Nanobody mutations against a bacterial DUF2283 domain-containing protein

Target sequence: MTVFIYDPQRIRIASDGLSPRAVGTAEVHVGQAGGHSVAVTQREGVGYALATDLDPEASAQLAAFTVDDE

Starting nanobody, numbered sequentially along the chain: QVQLQESGGGLVQAGGSLRLSCTASGRTSSIKKMGWFRQAPGKDREFVAAIYWSSGRTDNAGSVKGRFTISRDNAKNTVYLQMNSLKPEDTAVYYCAALARTPDNPYGRSIYWGQGTQVTVSS

The predicted pose of the binder on its target:
């Protein structure tokens, strides 16, 4: 599974149909697109996006796991 | 590119302890973080614990804080989950996960999963 890392100042991901979820102190936006769960989050000016076959809660927790802030 | 193999699951009585292991193979130098997720019957898959590969910093889900400890042995490319004071609600399939750099792309990341190991806690 591939994580898409992007610059949110240069690329805007449409959030229509995404709902915010709290995962610890992080906020993750989750929704459905093209038959997949989509999860999007940002940390320190860096965007992280993934598409999964998991349910929305699992997708949100996985997105938080993908944040590489060290 | 990274293969993960869990071990250590089984049947244990409530209040008991169990230690899970996950050994990584393949492009293990690319690993940035490893962790554990679990999925109980009829419930969502949930985060359990993670460890940053370089620093050793750890994060634990609130539901297991104080009972579960994640650790690593970098020489063996292995992460461990020590589970103490086990409760019936800890019954789940436990999955090892790895976050790794994508080959030839310093900004790319990939997630790898193990096959899962069953943990059953009887009352």
């Amino acid at each position: 599974m591939t994580v898409f890392i992007y610059d949110p100042q240069r690329i805007r991901i449409a959030s229509d149909g995404l709902s915010p979820r709290a995962v610890g102190t992080a906020e993750v936006h989750v929704g459905q697109a093209g038959g997949h769960s989509v999860a999007v989050t940002q940390r320190e000016g860096v965007g992280y996006a993934l598409a999964t076959d998991l349910d929305p809660e699992a997708s949100a927790q996985l997105a938080a796991f993908t944040v590489d802030d060290e | 590119q990274v293969q993960l193999q869990e071990s250590g699951g089984g049947l244990v009585q409530a209040g008991g302890s169990l230690r899970l292991s996950c050994t990584a193979s393949g492009r293990t130098s690319s690993i940035k973080k490893m962790g554990w997720f679990r999925q109980a019957p009829g419930k969502d898959r949930e985060f359990v614990a993670a460890i940053y590969w370089s620093s050793g910093r750890t994060d634990n889900a609130g539901s297991v804080k104080g009972r579960f400890t994640i650790s690593r042995d970098n020489a063996k490319n292995t992460v461990y989950l020590q589970m103490n004071s086990l409760k019936p609600e800890d019954t789940a399939v436990y999955y090892c996960a790895a976050l790794a750099r994508t080959p030839d792309n310093p900004y790319g990341r990939s997630i790898y999963w193990g096959q899962g190991t069953q943990v059953t806690v009887s009352s």

Nothing was tested in the lab, so all structures and effects on binding are model predictions.

Design 1. R57K+A97Y+L99E was predicted to impair binding severely. In the starting nanobody, R57 in CDR2 formed salt bridges with the target's D69 and E70, while A97 and L99 in CDR3 lay against the target's F65, with L99 also reaching T66. The mutant could not be placed reliably on the target. A bulky ring and a carboxylate beside F65 may have spoiled a close hydrophobic fit, though the three effects could not be separated.

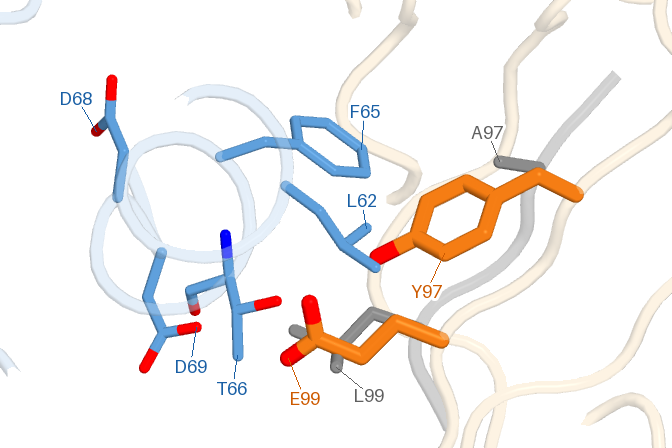
L99E and A97Y near target L62, F65, T66, D68 and D69, with old side chains gray, new ones orange and target residues blue. The close-ups each come from a single predicted structure, whose polar contacts are dashed; some don't hold up in repeat predictions, and the text doesn't count them.

Design 2. G108V, in CDR3, was predicted to improve binding. The glycine had no lasting contact, whereas valine packed against T2 in the target's N-terminal strand. A β-branched side chain suits an extended backbone, so it may have steadied the loop as well as adding contact. This design became the parent.

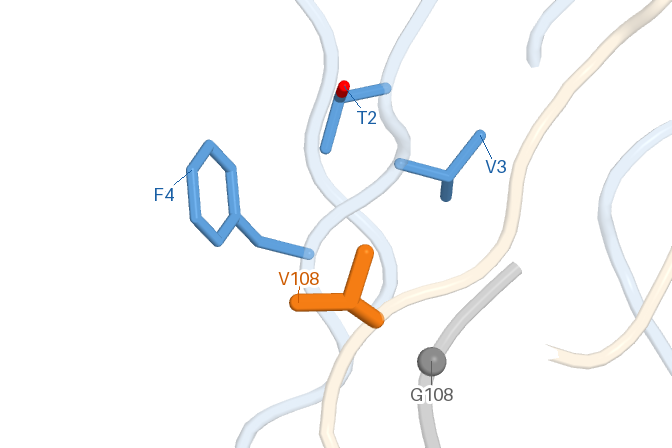
G108V with target T2, V3 and F4.

Design 3. L99V left predicted binding essentially unchanged. Valine touched the target's helical F65 and T66 as leucine had, and the nanobody's framework F47 gained contact with F65. The smaller hydrophobic residue apparently sufficed, but the parent was kept.

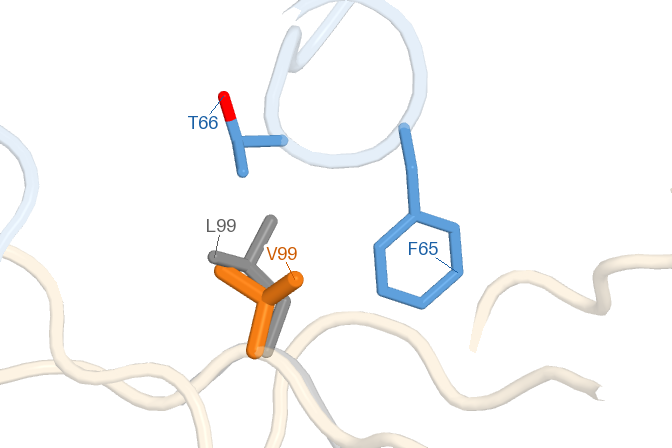
L99V with target F65 and T66.

Design 4. S55G+A97K+R109T was predicted to impair binding greatly and was discarded. In the parent, S55 in CDR2 hydrogen-bonded to the target's E70, A97 touched F65, and R109 in CDR3 paired its backbone with the target's V3 while packing on V3 and I5. No dependable model of the complex emerged. Forcing a long, charged lysine against F65 was one plausible cause.

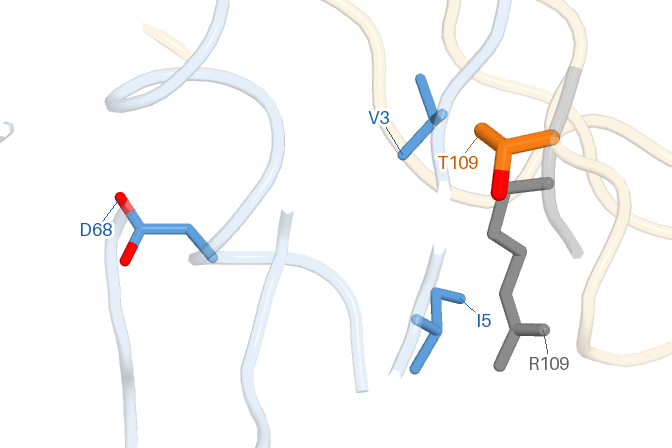
R109T with target V3, I5 and D68.

Design 5. K32A, in CDR1, made no appreciable difference to predicted binding. Lysine had packed against the target's D68 and formed a salt bridge with it, while alanine only grazed it. The nanobody's R101 picked up a salt bridge to D68, which may have compensated. The parent retained K32.

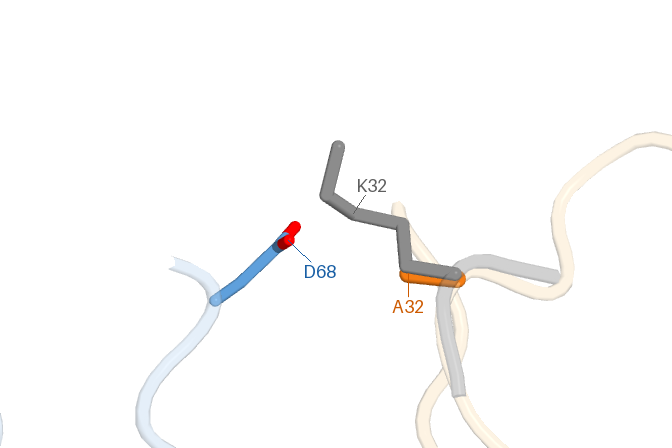
K32A with target D68.

Design 6. T102E+V108G was predicted to impair binding. In CDR3, E102 gained a hydrogen bond to the target's T2 where threonine had made no stable contact. Restoring glycine at 108, however, removed the packing on T2 and left only a faint touch on V3. The result agreed with the benefit of valine in design 2, and neither mutation was kept.

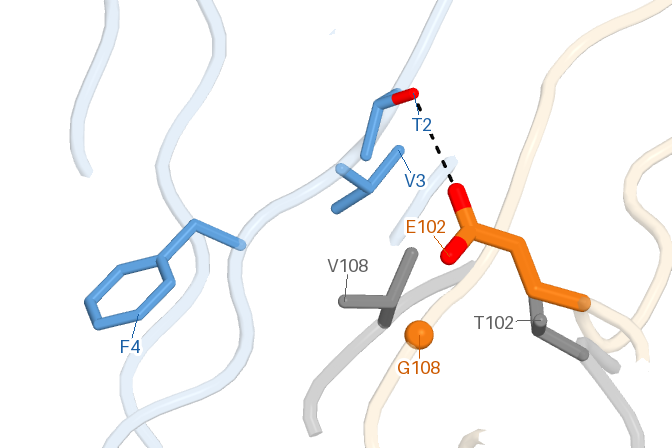
V108G and T102E with target T2, V3 and F4.

Design 7. A97R alone was predicted to impair binding sharply. Alanine had touched the target's F65, and arginine reached both F65 and L62, while the nanobody's framework W113 lost L62 and contacted M1 instead. The large, charged side chain probably crowded a hydrophobic patch. Size could also account for designs 1 and 4, which put tyrosine and lysine here. A97 stayed.

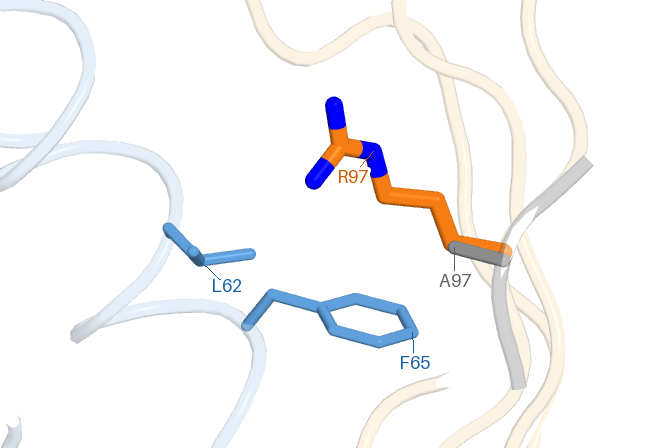
A97R with target L62 and F65.

Design 8. Y52R+S110I+I111V was predicted to improve binding. In CDR2, R52 replaced the tyrosine's hydrogen bond to the target's D69 with a salt bridge and still packed on E70, a natural match for this acidic tail. Nearby, the nanobody's R57 gained a hydrogen bond to the D69 backbone, although its D59 now sat near that like charge. In CDR3, I110 packed on the target's T2, whereas serine had only brushed M1. V111 kept the backbone bond to M1 and the contact with L62, but gave up packing on M1, V3 and T66. No single mutation could be credited, and all three passed into the new parent.

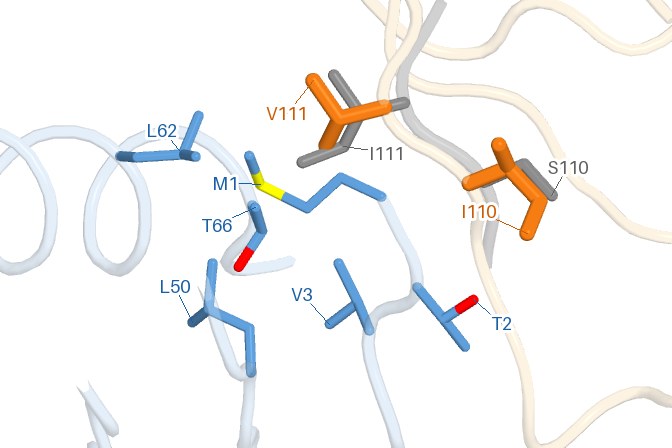
I111V and S110I with target M1, T2, V3, L50, L62 and T66.

Design 9. K32R+S55D+R109T was predicted to impair binding heavily and was dropped. R32 kept the salt bridge to the target's D68 and added one to E70. At nanobody position 55, however, a hydrogen bond to E70 gave way to a negative charge beside it. T109 retained backbone pairing with the target's V3 but lost the packing on V3 and I5. Repulsion and lost packing plausibly outweighed the added salt bridge.

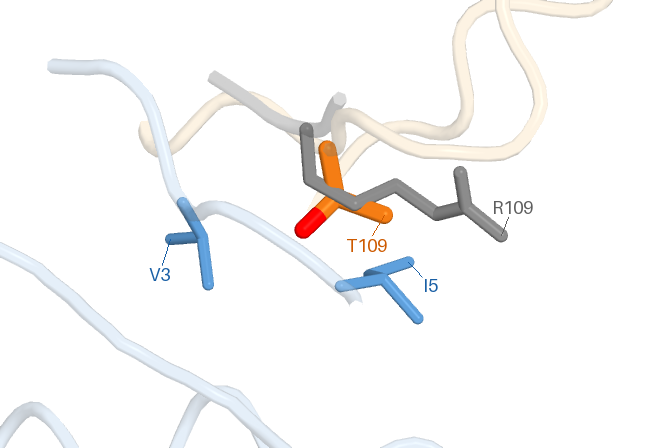
R109T with target V3 and I5.

Design 10. R57Y+R109K was also predicted to impair binding severely. R57 had hydrogen-bonded to the backbone of the target's D69 and formed a salt bridge with E70, whereas tyrosine held on to neither. K109 kept the backbone bond to the target's V3 and the packing on I5, lost the packing on V3 and gained a salt bridge to D68. Losing R57 seemed the likelier cause, though it was not isolated. The parent stood.

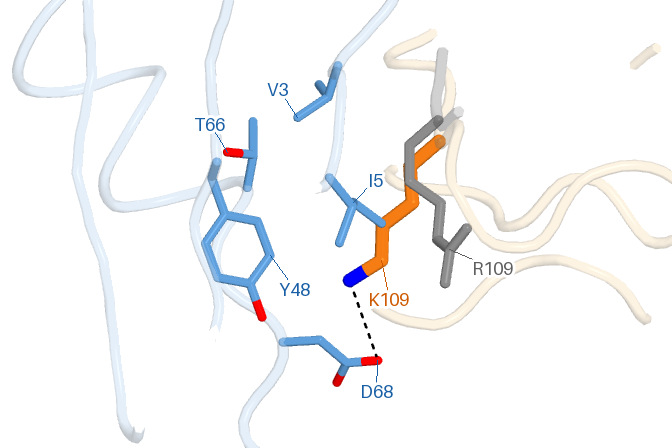
R109K with target V3, I5, Y48, T66 and D68.

Design 11. S55G on its own was predicted to impair binding. Serine's hydrogen bond to the target's E70 disappeared, and glycine made no lasting contact in its place. Engaging E70 from this part of CDR2 therefore appeared useful, and glycine may also have loosened the loop. Serine was retained.

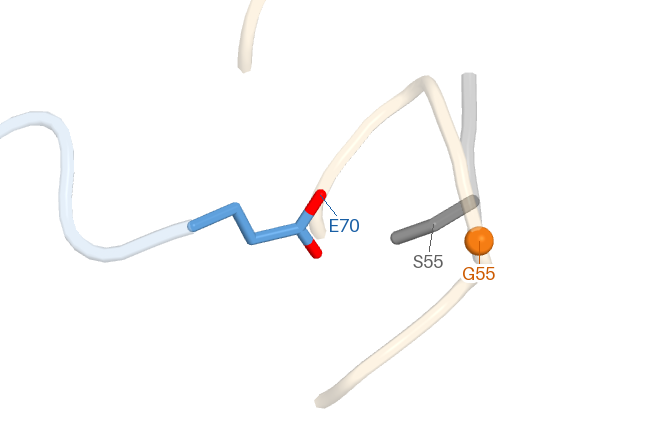
S55G with target E70.

Design 12. A50I+R57E+P106Q was predicted to impair binding markedly and was set aside. I50 in CDR2 touched the target's F65 as alanine had, and Q106 in CDR3 skimmed I5 as proline had. E57 lost all of the arginine's contacts with the target's D69 and E70, and the nanobody's K32 lost its salt bridge to D68. Reversing a charge beside the acidic tail was the most obvious liability, but crowding by isoleucine could not be excluded.

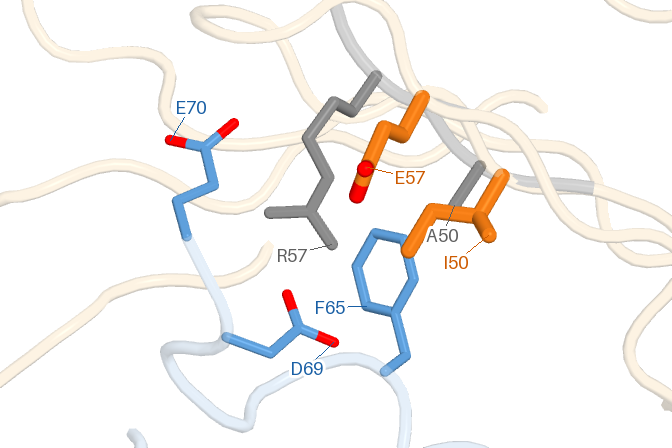
R57E and A50I with target F65, D69 and E70.

Design 13. R52K+Y107H was predicted to impair binding. K52 preserved the salt bridge to the target's D69 and the packing on E70, and H107 in CDR3 preserved the tyrosine's backbone bond to the target's I5. The nanobody's R57 lost its hydrogen bond to the D69 backbone, but the contacts at the mutated positions did not explain the decline. The parent was unchanged.

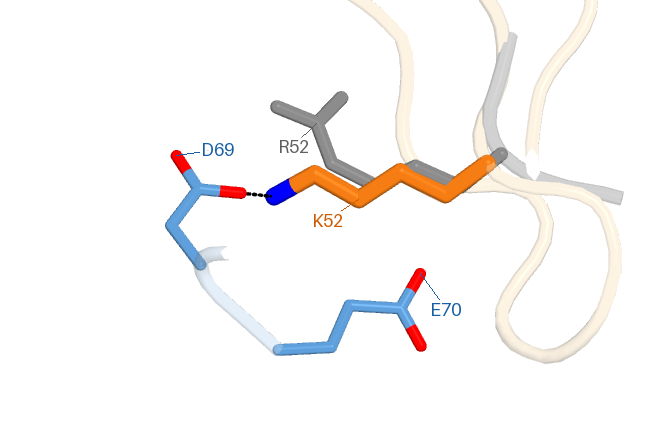
R52K with target D69 and E70.

Design 14. G35S+Y107F was likewise predicted to impair binding and was not kept. In CDR1, serine pressed against the target's F65, which glycine had hardly reached, and the nanobody's A97 lost its contact with that ring. F107 maintained backbone pairing with the target's I5. Even a small addition at 35 may have disturbed the seating of F65, although the missing tyrosine hydroxyl could also have mattered.

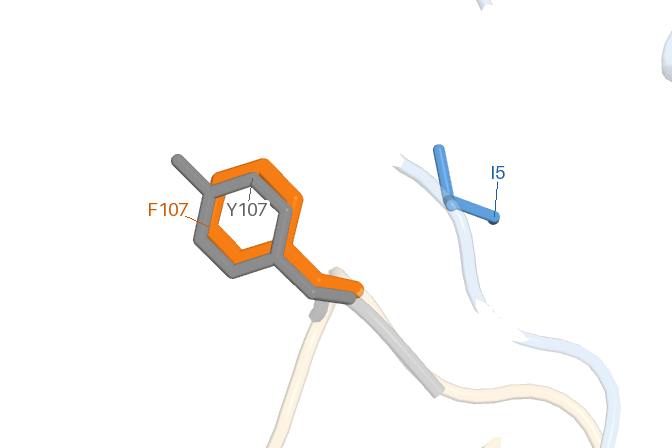
Y107F with target I5.

Design 15. Y107H alone was neutral for predicted binding, and the parent kept its tyrosine. The backbone bond to the target's I5 persisted, as it had with phenylalanine. This pointed to R52K as the probable cost in design 13, perhaps because arginine's broad guanidinium group engages the acidic tail better than lysine's amine.

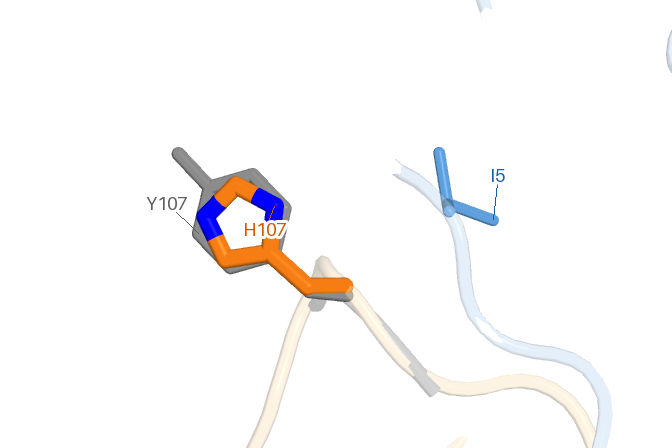
Y107H with target I5.

Design 16. S55K had little effect on predicted binding and was not adopted. In place of serine's hydrogen bond, lysine bonded to the target's E70 through its backbone and packed against it, while the nanobody's K33 gained a salt bridge to D69. Position 55 thus seemed to tolerate different side chains provided E70 stayed favorably engaged, which was not so with glycine or aspartate.

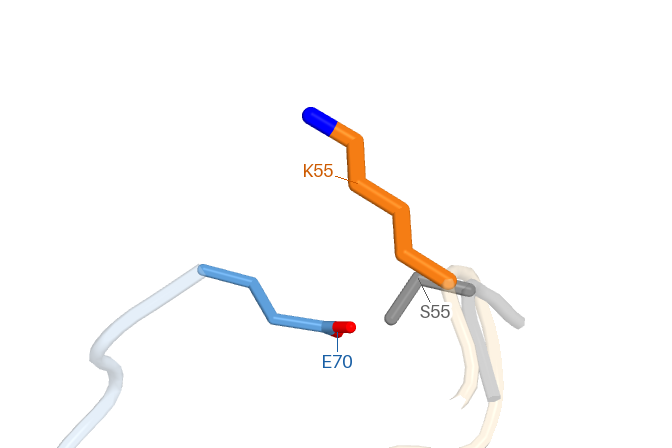
S55K with target E70.

Design 17. G35P+R109L was predicted to impair binding drastically and was discarded. In the parent, G35 lay just at the edge of the target's F65, and R109 paired with V3 and packed on V3 and I5. The mutant gave no trustworthy bound arrangement. Proline may have distorted the nanobody strand beneath F65, but the leucine's effect remained unknown.

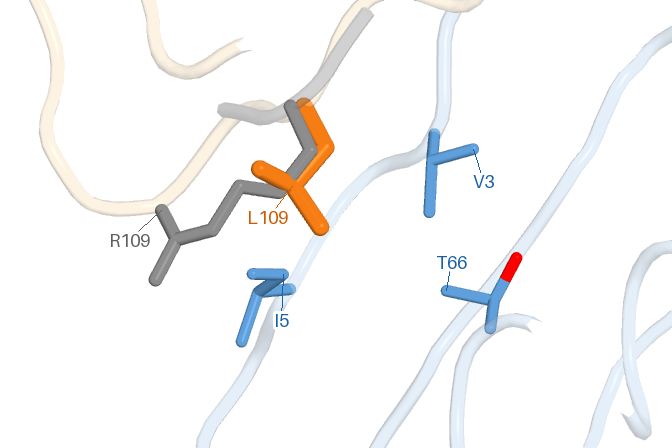
R109L with target V3, I5 and T66.

Design 18. L99V+R109H was predicted to improve binding and became the parent. V99 kept leucine's contacts with the target's F65 and T66. H109 retained the backbone bond to the target's V3 and the packing on I5, though not the packing on V3, and the nanobody's V108 lost a contact with F4. In CDR1, K32 gained packing on the target's D68 and a hydrogen bond to the T66 backbone, and K33 gained a salt bridge to D69. Since L99V had been neutral in an earlier parent, histidine may have driven the gain, perhaps by letting CDR1 settle closer, but it was never tried alone.

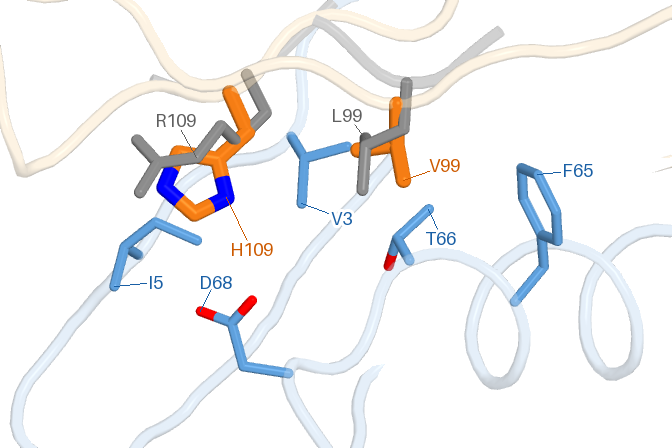
R109H and L99V with target V3, I5, F65, T66 and D68.

Design 18 was the best overall. It carried Y52R+L99V+G108V+R109H+S110I+I111V, had a confidently modelled interface, and was predicted to bind far better than the starting nanobody.

Final sequence: QVQLQESGGGLVQAGGSLRLSCTASGRTSSIKKMGWFRQAPGKDREFVAAIRWSSGRTDNAGSVKGRFTISRDNAKNTVYLQMNSLKPEDTAVYYCAAVARTPDNPYVHIVYWGQGTQVTVSS

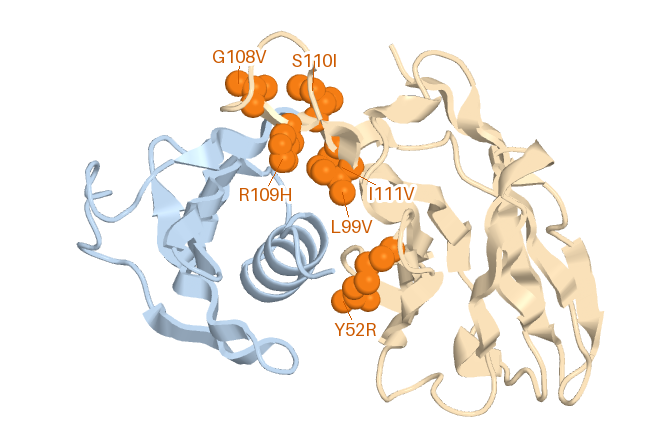
The final complex, with the target pale blue, the nanobody pale orange and side chains that differ from the start as orange spheres.

The predictions favored a binder that held three parts of this target. Along the N-terminal strand, the backbones of nanobody positions 107, 109 and 111 paired with the target's I5, V3 and M1. The preferred side chains there were β-branched hydrophobes at 108, 110 and 111, tyrosine or histidine at 107, and histidine at 109 against I5. Only V108 was shown to help on its own.

On the helix, the target's L62 and F65 favored a snug hydrophobic surface. The nanobody supplied this with aromatic F37 and W113, small G35, A50 and A97, and valine or leucine at 99, while F47 contacted the target's Q61.

At the acidic tail, the target's D68, D69 and E70 favored positive charges and hydrogen-bond donors. These came from the nanobody's R52, R57, K32, K33 and R101, with serine or lysine at 55. K33 also bonded to the backbone of the target's F65 and V67, whereas K32 appeared replaceable.

The predictions argued most directly against a large, charged residue at nanobody position 97 and glycine at 55 or 108. Combined mutations also cautioned against acidic residues at 55 or 57, replacing either CDR2 arginine, and enlarging G35.